# Shaping a helical minibinder against a UPF0102 protein

A phenylalanine sits one place from the end of the target, UPF0102 protein SAMN02745247_02071 from Butyrivibrio hungatei. Together with a leucine-rich helix and several charged loops, it forms the site covered by an 86-residue minibinder. None of these binders has been made or assayed, and all structures and binding effects are computed.

Target sequence: MSSKEIGKWYEIVAREYIKSNGGRILDANFRAKCGEIDIIAGDGEYLCFIEVKYRKDAKYGGPEAAVSLSKQKKICKTSLFYLLCHSLSEDIPIRYDVISISGEQDSVSIHWDKDSFDFI

Starting binder: MLSREELEEIARELERELEALKRFYRENGGPAGIEALLRQYGDPSLSPEERRAVFPVMERQFDKNIEILMAMQRIRSAIRRIRREL

The two are predicted to dock like this:
Amino acid sequence: MSSKEIGKWYEIVAREYIKSNGGRILDANFRAKCGEIDIIAGDGEYLCFIEVKYRKDAKYGGPEAAVSLSKQKKICKTSLFYLLCHSLSEDIPIRYDVISISGEQDSVSIHWDKDSFDFI
Amino acid sequence: MLSREELEEIARELERELEALKRFYRENGGPAGIEALLRQYGDPSLSPEERRAVFPVMERQFDKNIEILMAMQRIRSAIRRIRREL
């Protein structure tokens, strides 16, 4: 399976996981001039901007790699473009999450790290 | 190390700053200003020349609103960090 096919696969896995855990998918692969966001979802009262990470090696021994500060800043700024493009209130509760997917396609581990980082 | 009372006072100051910034945002375009420009830009009766003239105005207003929203969200994050310690 090519890298492009793997990328499409784990994006689908992440969206299905969100739906199975009470989330509502609102948009995917949102792009603005400053960056892009993998998934935008509702979870309760929160509008969630979600980064998806995939690692094939389930035996990764160290801590899961965090989303870099540079990527966090891009996600944060891009999320505000989303608010403006959809005429959403400046008071809407927002959250930044990370979904980590690891393992082989037939035996994956999925972790939805809610409120993974604050706006920066 | 700041006391609980000092942290609460800082949080109240930040909350007042946030409210002042929200008023500034709404008075200086806010959501209504963006909505008006989006409607103007999307007007099917605009010529290509007219559309080209509206785009820079709309883009500048987007950038201005983004900067204000970024400031608001940073204040909200600071308040949240303080509240976690209380």

The binder's third helix supplies most of the starting contacts. Its Phe62, Ile66, Leu69 and Met70 cover the target helix bearing Leu80, Phe81 and Leu84. Farther along, its arginines reach the target's Asp91, Asp115 and Asp118, on either side of Phe119 in the site.

Substitutions always refer to the binder. Each candidate is built from the current lead, initially the starting design, and compared with it.

## Along the binder's third helix

What happens with Q73M and R80F? The candidate is predicted to bind worse. Binder Met73 keeps the glutamine's contact with target Phe119 and adds Leu80. Phe80, however, cannot replace the arginine's salt bridges to target Asp115 and Asp118, and binder Arg76 loses its bridge to Asp91. The lost charge pairs plausibly outweigh the extra packing.

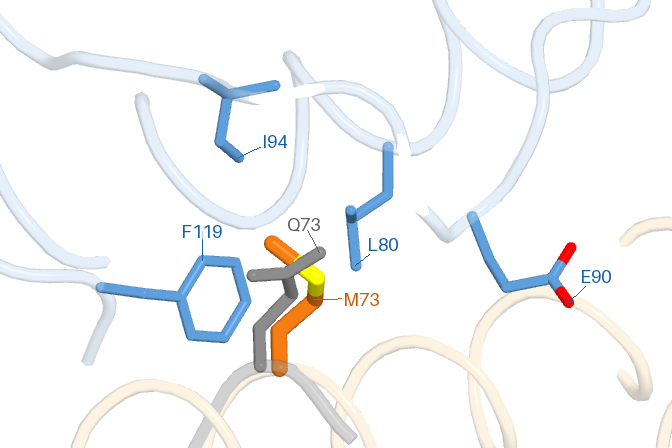
Q73M beside target Leu80, Glu90, Ile94 and Phe119, with the old side chain in gray, the new one in orange and target residues in blue. Here and below, any dashes link polar atoms that lie close in one sampled model; the text goes by what most predictions agree on, which may be fewer bonds.

How do I66D and S77H fare? Computed binding drops sharply, and no reliable pose emerges. In the lead, binder Ile66 nestles among target Lys77, Leu80, Phe81 and Leu84, while Ser77 hydrogen-bonds to the target's Phe119 backbone. Burying an aspartate in that oily patch is probably costly, though the bulkier histidine may contribute.

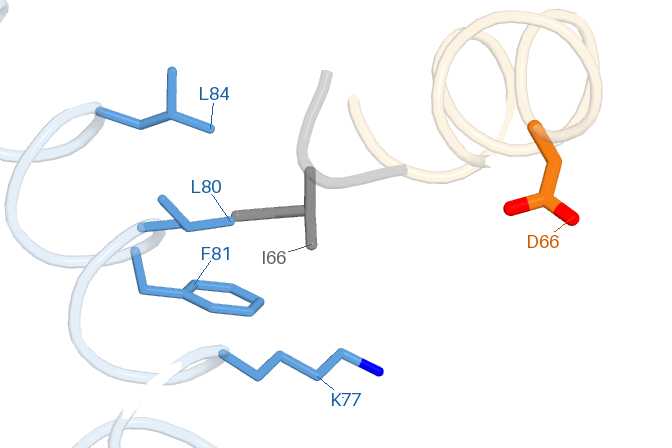
I66D near target Lys77, Leu80, Phe81 and Leu84, with the variant laid onto the earlier design's pose.

## The acidic loop and the neighboring helix

What follows from K22N and N65Y? The calculation disfavors them. Binder residue 22 loses its salt bridge to target Asp91, and residue 65 leaves Leu84. The binder shifts: its Tyr25 and Arg26 let go of the target's Glu90–Asp91 loop, while Leu38 meets target Leu84 and Phe55 meets Ala32 and Phe81. The large tyrosine may not fit the original arrangement.

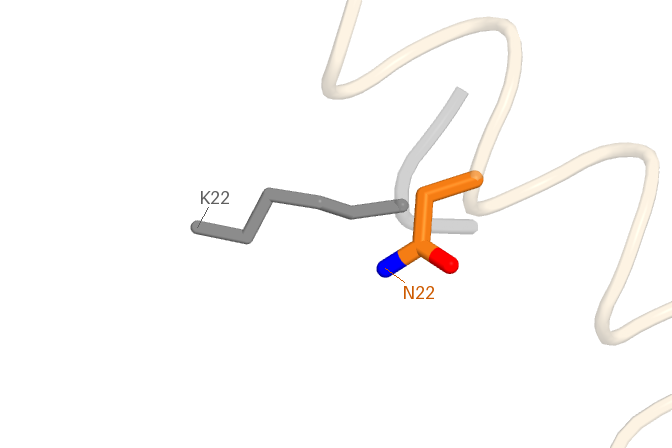
K22N, with the old binder laid onto the new pose and no target residue close enough to draw.

What about K22G with R81Q? Predicted binding is about the same, and the lead stays. Binder Gly22 gives up the bridge to target Asp91 and only grazes Glu90, while Gln81 remains as marginal to Asp118 as the arginine was. The Lys22 bridge appears dispensable, which points toward the tyrosine in the previous candidate.

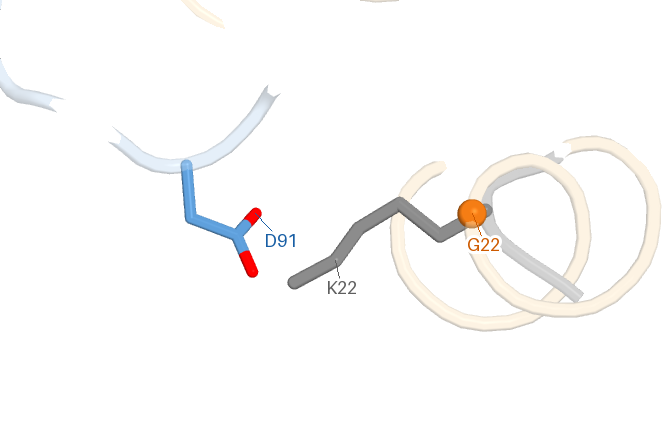
K22G beside target Asp91.

Where do N65I and L69N take the design? It is predicted to bind far worse. Binder Ile65 still touches target Leu84, but Asn69 keeps only Leu80, losing the leucine's contacts with Leu84 and Glu90. Binder Gln73 gains target Leu80 and a hydrogen bond to the Glu90 backbone. A shorter, polar residue at 69 likely covers the target's leucines poorly.

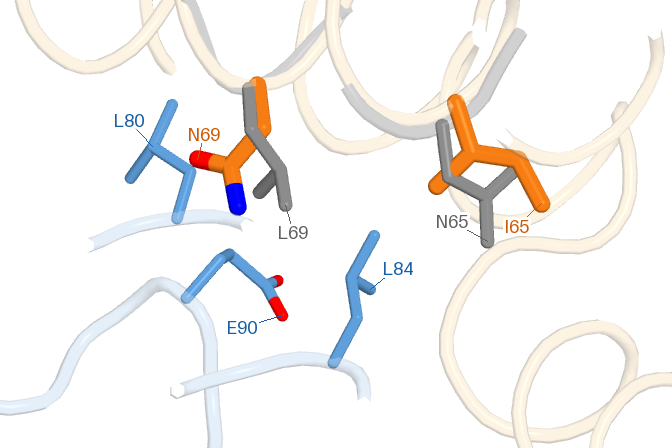
L69N and N65I near target Leu80, Leu84 and Glu90.

## The charged edges of the site

What do K22R and R74M do? Computed binding hardly moves, and neither is kept. Binder Arg22 preserves the bridge to target Asp91 and also rests against Glu90. Met74 stays on target Phe119 and exchanges a hydrogen bond to the Ile120 backbone for packing against that residue. A long side chain at 74 may suffice, charged or not.

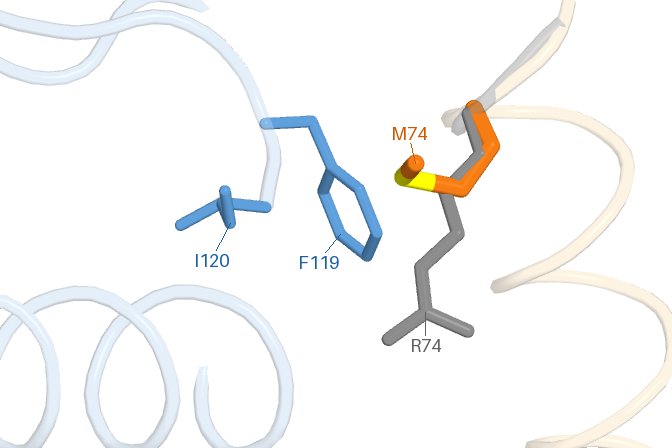
R74M beside target Phe119 and Ile120.

How does the binder take L69V, R76L and R84D? The set is strongly disfavored by the calculation, which finds no dependable pose. It shortens binder Leu69, removes the arginine at 76 that holds the target's Glu90 backbone and Asp91, and puts an acid where Arg84 paired with Asp118. Any of these could be responsible.

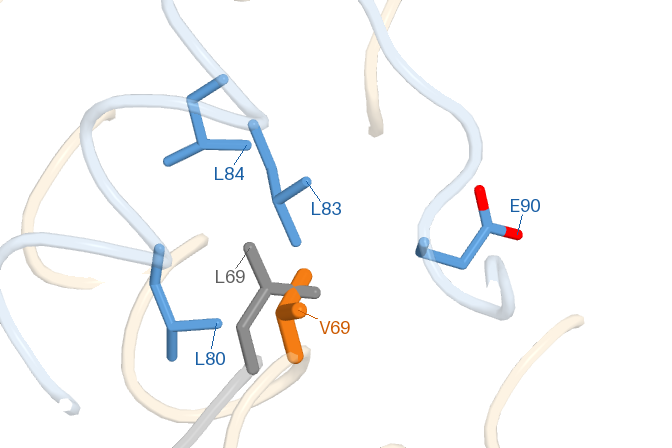
L69V near target Leu80, Leu83, Leu84 and Glu90.

And E59Q, R76H and R84D? Computed binding goes down. Binder residue 59 only brushes target Lys33 before and after, but His76 and Asp84 lose the arginines' hold on Glu90, Asp91 and Asp118. Histidine is shorter and mostly uncharged, and aspartate would repel an acidic partner. The milder decline with Leu69 intact hints that shortening it hurt the previous candidate.

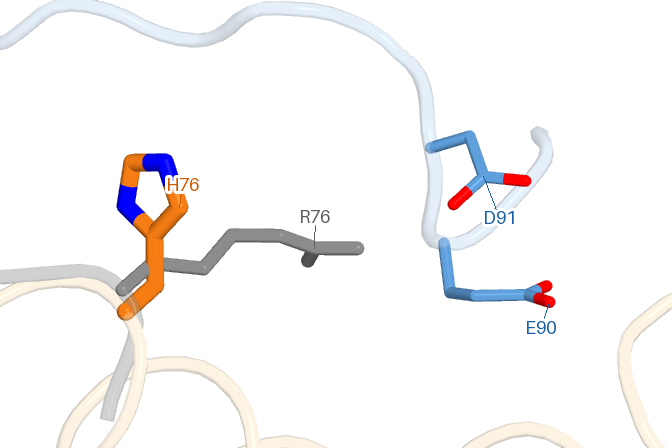
R76H beside target Glu90 and Asp91.

What is the effect of E59R with R80F? The candidate is predicted to bind much worse. Binder Arg59 brings a positive charge close to target Lys33. Phe80 merely skims target Asp115, with the salt bridges gone, and binder Ser77 loses its hydrogen bond to the Phe119 backbone. Repulsion at one end probably compounds lost attraction at the other.

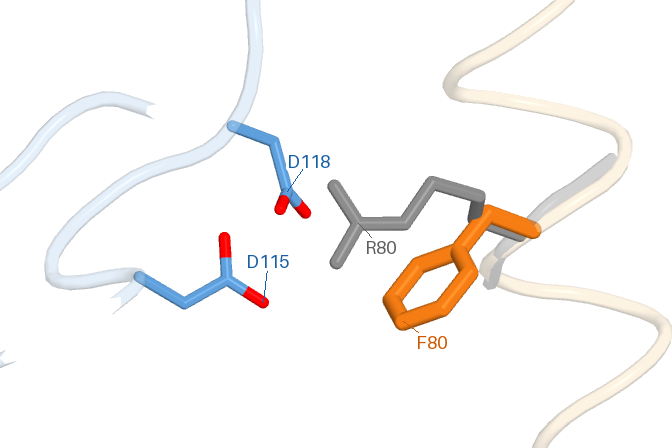
R80F beside target Asp115 and Asp118.

What comes of R26H, M70P and R84K? Computed binding falls steeply. Binder His26 replaces salt bridges to target Glu90 and Asp91 with a hydrogen bond and packing at Glu90. Lys84, though positive, fails to keep the bridge to target Asp118.

Binder Pro70 and Ile66 both lose target Lys77, and the hydrogen bonds to the Phe119 and Ile120 backbone disappear, despite new contacts at Leu88 and Glu90. Proline may distort the binding helix, which would explain such scattered losses.

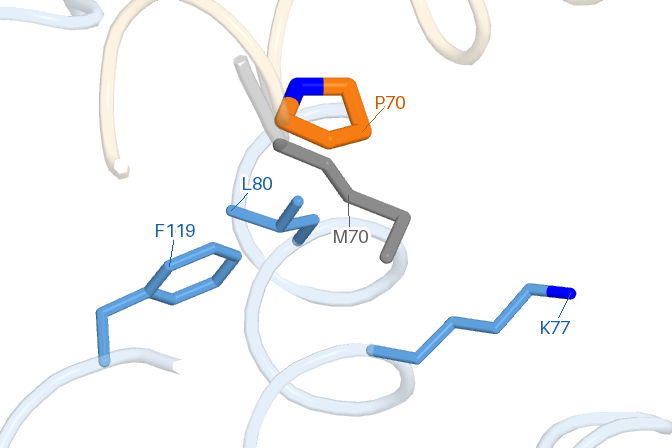
M70P near target Lys77, Leu80 and Phe119.

How do L38Y, E59F and R80T compare with the lead? They are disfavored by the calculation. None of the new side chains holds a lasting contact. Binder Leu38 and Glu59 were peripheral, so losing Arg80's bridges to target Asp115 and Asp118 is the likeliest cost. Binder Ile66 also leaves target Lys77, while Pro31 gains Ser87.

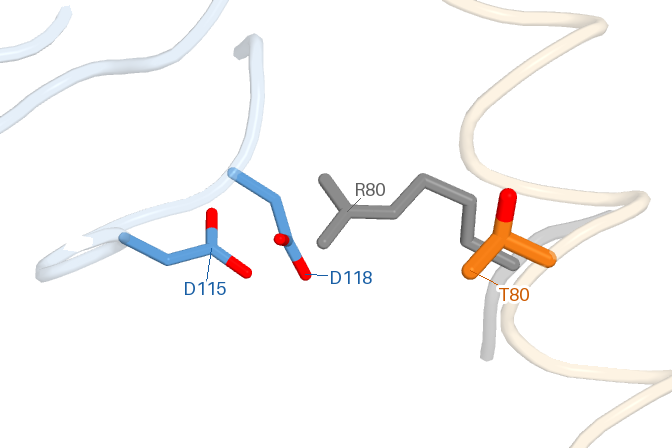
R80T beside target Asp115 and Asp118.

## Around the target's Leu80, Phe81 and Leu84

What happens under L38M, F62A and L69D? Predicted binding is far worse, with no trustworthy pose. Binder Leu38 had little contact to lose, but Ala62 removes the ring covering target Phe81, Leu84 and Cys85, and Asp69 introduces an acid where leucine met Leu80, Leu84 and Glu90. Both seem ill suited to a largely hydrophobic surface.

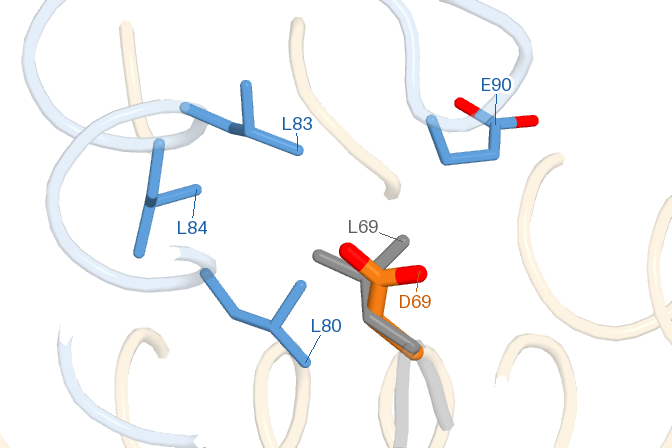
L69D near target Leu80, Leu83, Leu84 and Glu90.

What do P31Q, N65Q and Q73K bring? Computed binding goes down. Binder Lys73 extends beyond target Phe119 to Leu80, Ile94 and the Glu90 backbone, and Gln31 meets Ser87, but Gln65 nearly leaves Leu84. Binder Arg76 trades its backbone hydrogen bond at target Glu90 for a salt bridge, and Arg26 loses its bridges. The lysine's wider reach may come at the price of burying its charge.

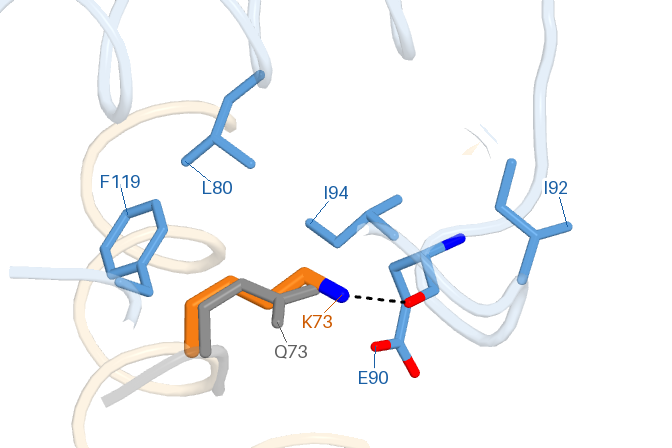
Q73K among target Leu80, Glu90, Ile92, Ile94 and Phe119.

How do F62Y, N65V and R80I turn out? The calculation strongly disfavors them. Binder Tyr62 keeps target Phe81 and Leu84 but loses Cys85, and Val65 stays on Leu84. Ile80 abandons the target's aspartates, while Gln73 gains a hydrogen bond to the Glu90 backbone. The lost bridges probably matter, and the added hydroxyl or valine's poor helix propensity may add to the cost.

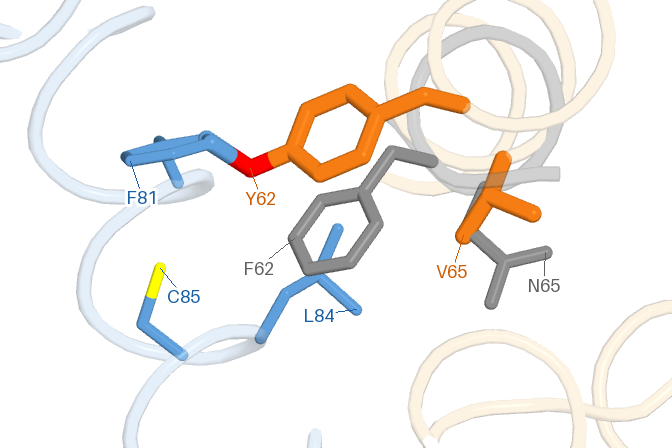
F62Y and N65V near target Phe81, Leu84 and Cys85.

What results from P31L and I66V? The candidate is predicted to bind better and becomes the current lead, carrying both substitutions forward. Binder Pro31 only grazed target Glu90, whereas Leu31 lies against Ser87. Val66 retains target Lys77, Leu80 and Phe81 but gives up Leu84. The gain could come from the new contact or an easier fit at 66.

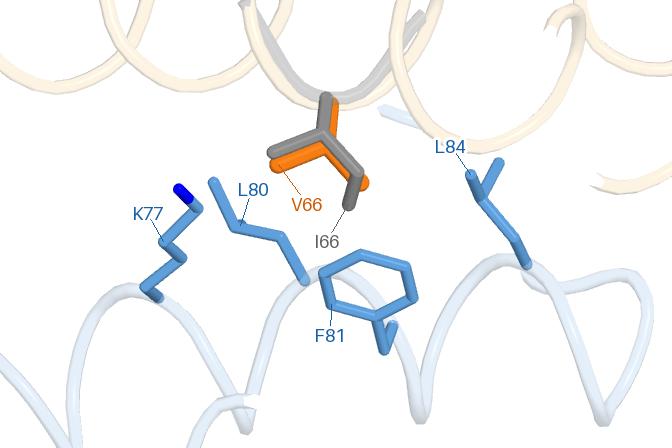
I66V among target Lys77, Leu80, Phe81 and Leu84.

What about V66L, E67Q and R76P? Computed binding goes down a long way. Binder Leu66 loses target Phe81, and Gln67 drops the salt bridge that Glu67 makes to Lys77 in the current lead. Pro76 releases target Glu90 and Asp91 and may kink the helix. Target Leu80 also loses binder Leu69 while gaining Gln73. With so many changes, leucine at 66 cannot be judged alone.

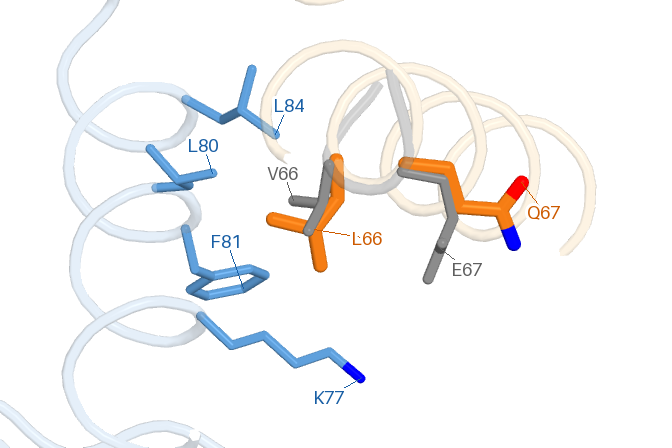
V66L and E67Q near target Lys77, Leu80, Phe81 and Leu84.

Where do F62H, M70I and R84Q leave the binder? It is predicted to bind far worse. Binder His62 makes only glancing contact with the patch phenylalanine covered, Ile70 loses target Lys77, and Gln84 loses Asp118. A smaller, polar ring, a shorter side chain and a missing charge could each weaken the fit.

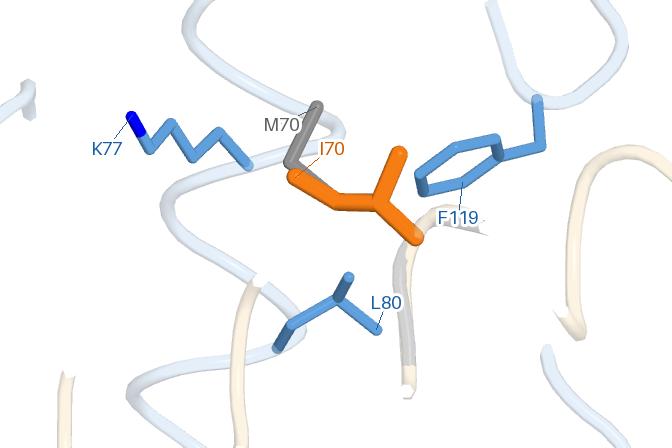
M70I near target Lys77, Leu80 and Phe119.

## The binder's second helix and its neighbors

What do E35T, N65L and Q73N change? The calculation favors this candidate, and all three substitutions pass into the current lead. Binder Thr35 keeps a hydrogen bond to target Ser87, Leu65 stays on Leu84, and Asn73 stays on Phe119. Binder Leu38 gains target Cys85, while Arg26 loses its salt bridges.

Leucine may suit 65 because it is hydrophobic and, unlike isoleucine or valine, a strong helix former. The largely unchanged contacts do not reveal which substitution helps.

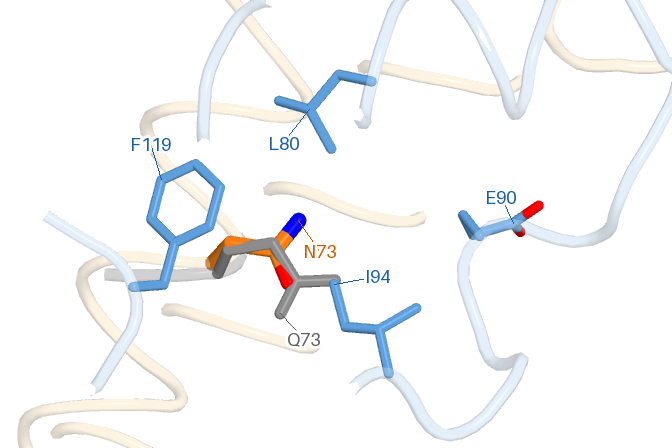
Q73N near target Leu80, Glu90, Ile94 and Phe119.

How do E9A, L38H and P56A fare? Predicted binding is essentially unchanged, so the lead stays. Binder positions 9 and 56 have no lasting target contact either way. His38 keeps target Cys85 and adds hydrogen bonds to the Leu84 and Cys85 backbone, while binder Leu31 gains Ser89 and Ile34 gains Leu84. Losing the binder's Thr35 bond to Ser87 and Glu59 bridge to Lys33 may offset these gains.

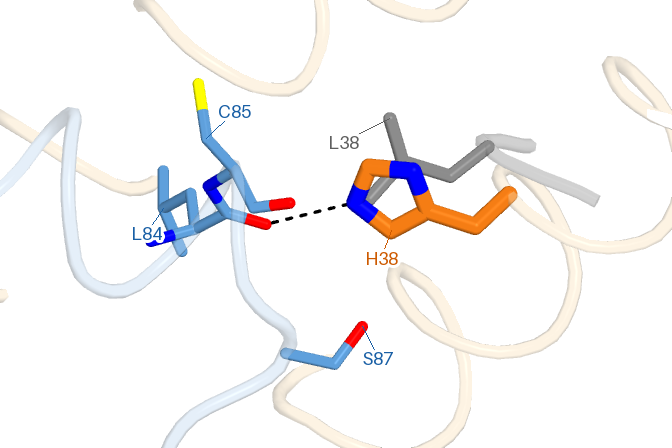
L38H beside target Leu84, Cys85 and Ser87.

## The whole interface

The best design carries P31L, E35T, N65L, I66V and Q73N. It is predicted to bind better than the start, with a confidently modelled interface.

Final binder: MLSREELEEIARELERELEALKRFYRENGGLAGITALLRQYGDPSLSPEERRAVFPVMERQFDKLVEILMAMNRIRSAIRRIRREL

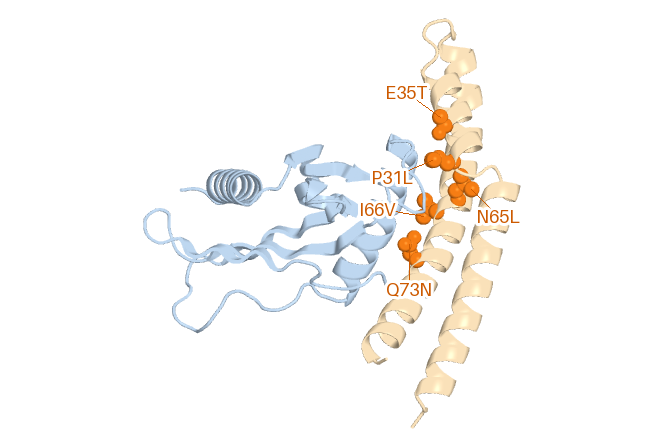
The final complex, with the target in pale blue, the binder in pale orange and side chains that differ from the start as orange spheres.

## What this target wants from a binder

Because substitutions came in groups, these preferences are inferred. The predictions favor a hydrophobic stripe over the target's Leu80, Phe81 and Leu84: binder Phe62, Leu65, a compact Val66, Leu69 and a long Met70.

Around that stripe they favor complementary charges. Binder Arg76 pairs with target Asp91, and Arg80 and Arg84 with the Asp115–Asp118 region, while acids at 59, 63 and 67 face target Lys33 and Lys77. Binder Asn73, a long residue at 74 and Ser77 hold the Phe119 end, and Leu31 and Thr35 meet target Ser87. Binder position 22 appears tolerant, and Arg26's bridges seem expendable.

The predictions argue against acidic or polar residues within the stripe, proline in the middle of the third helix, a positive charge facing target Lys33, and replacing the arginines at binder positions 76, 80 and 84.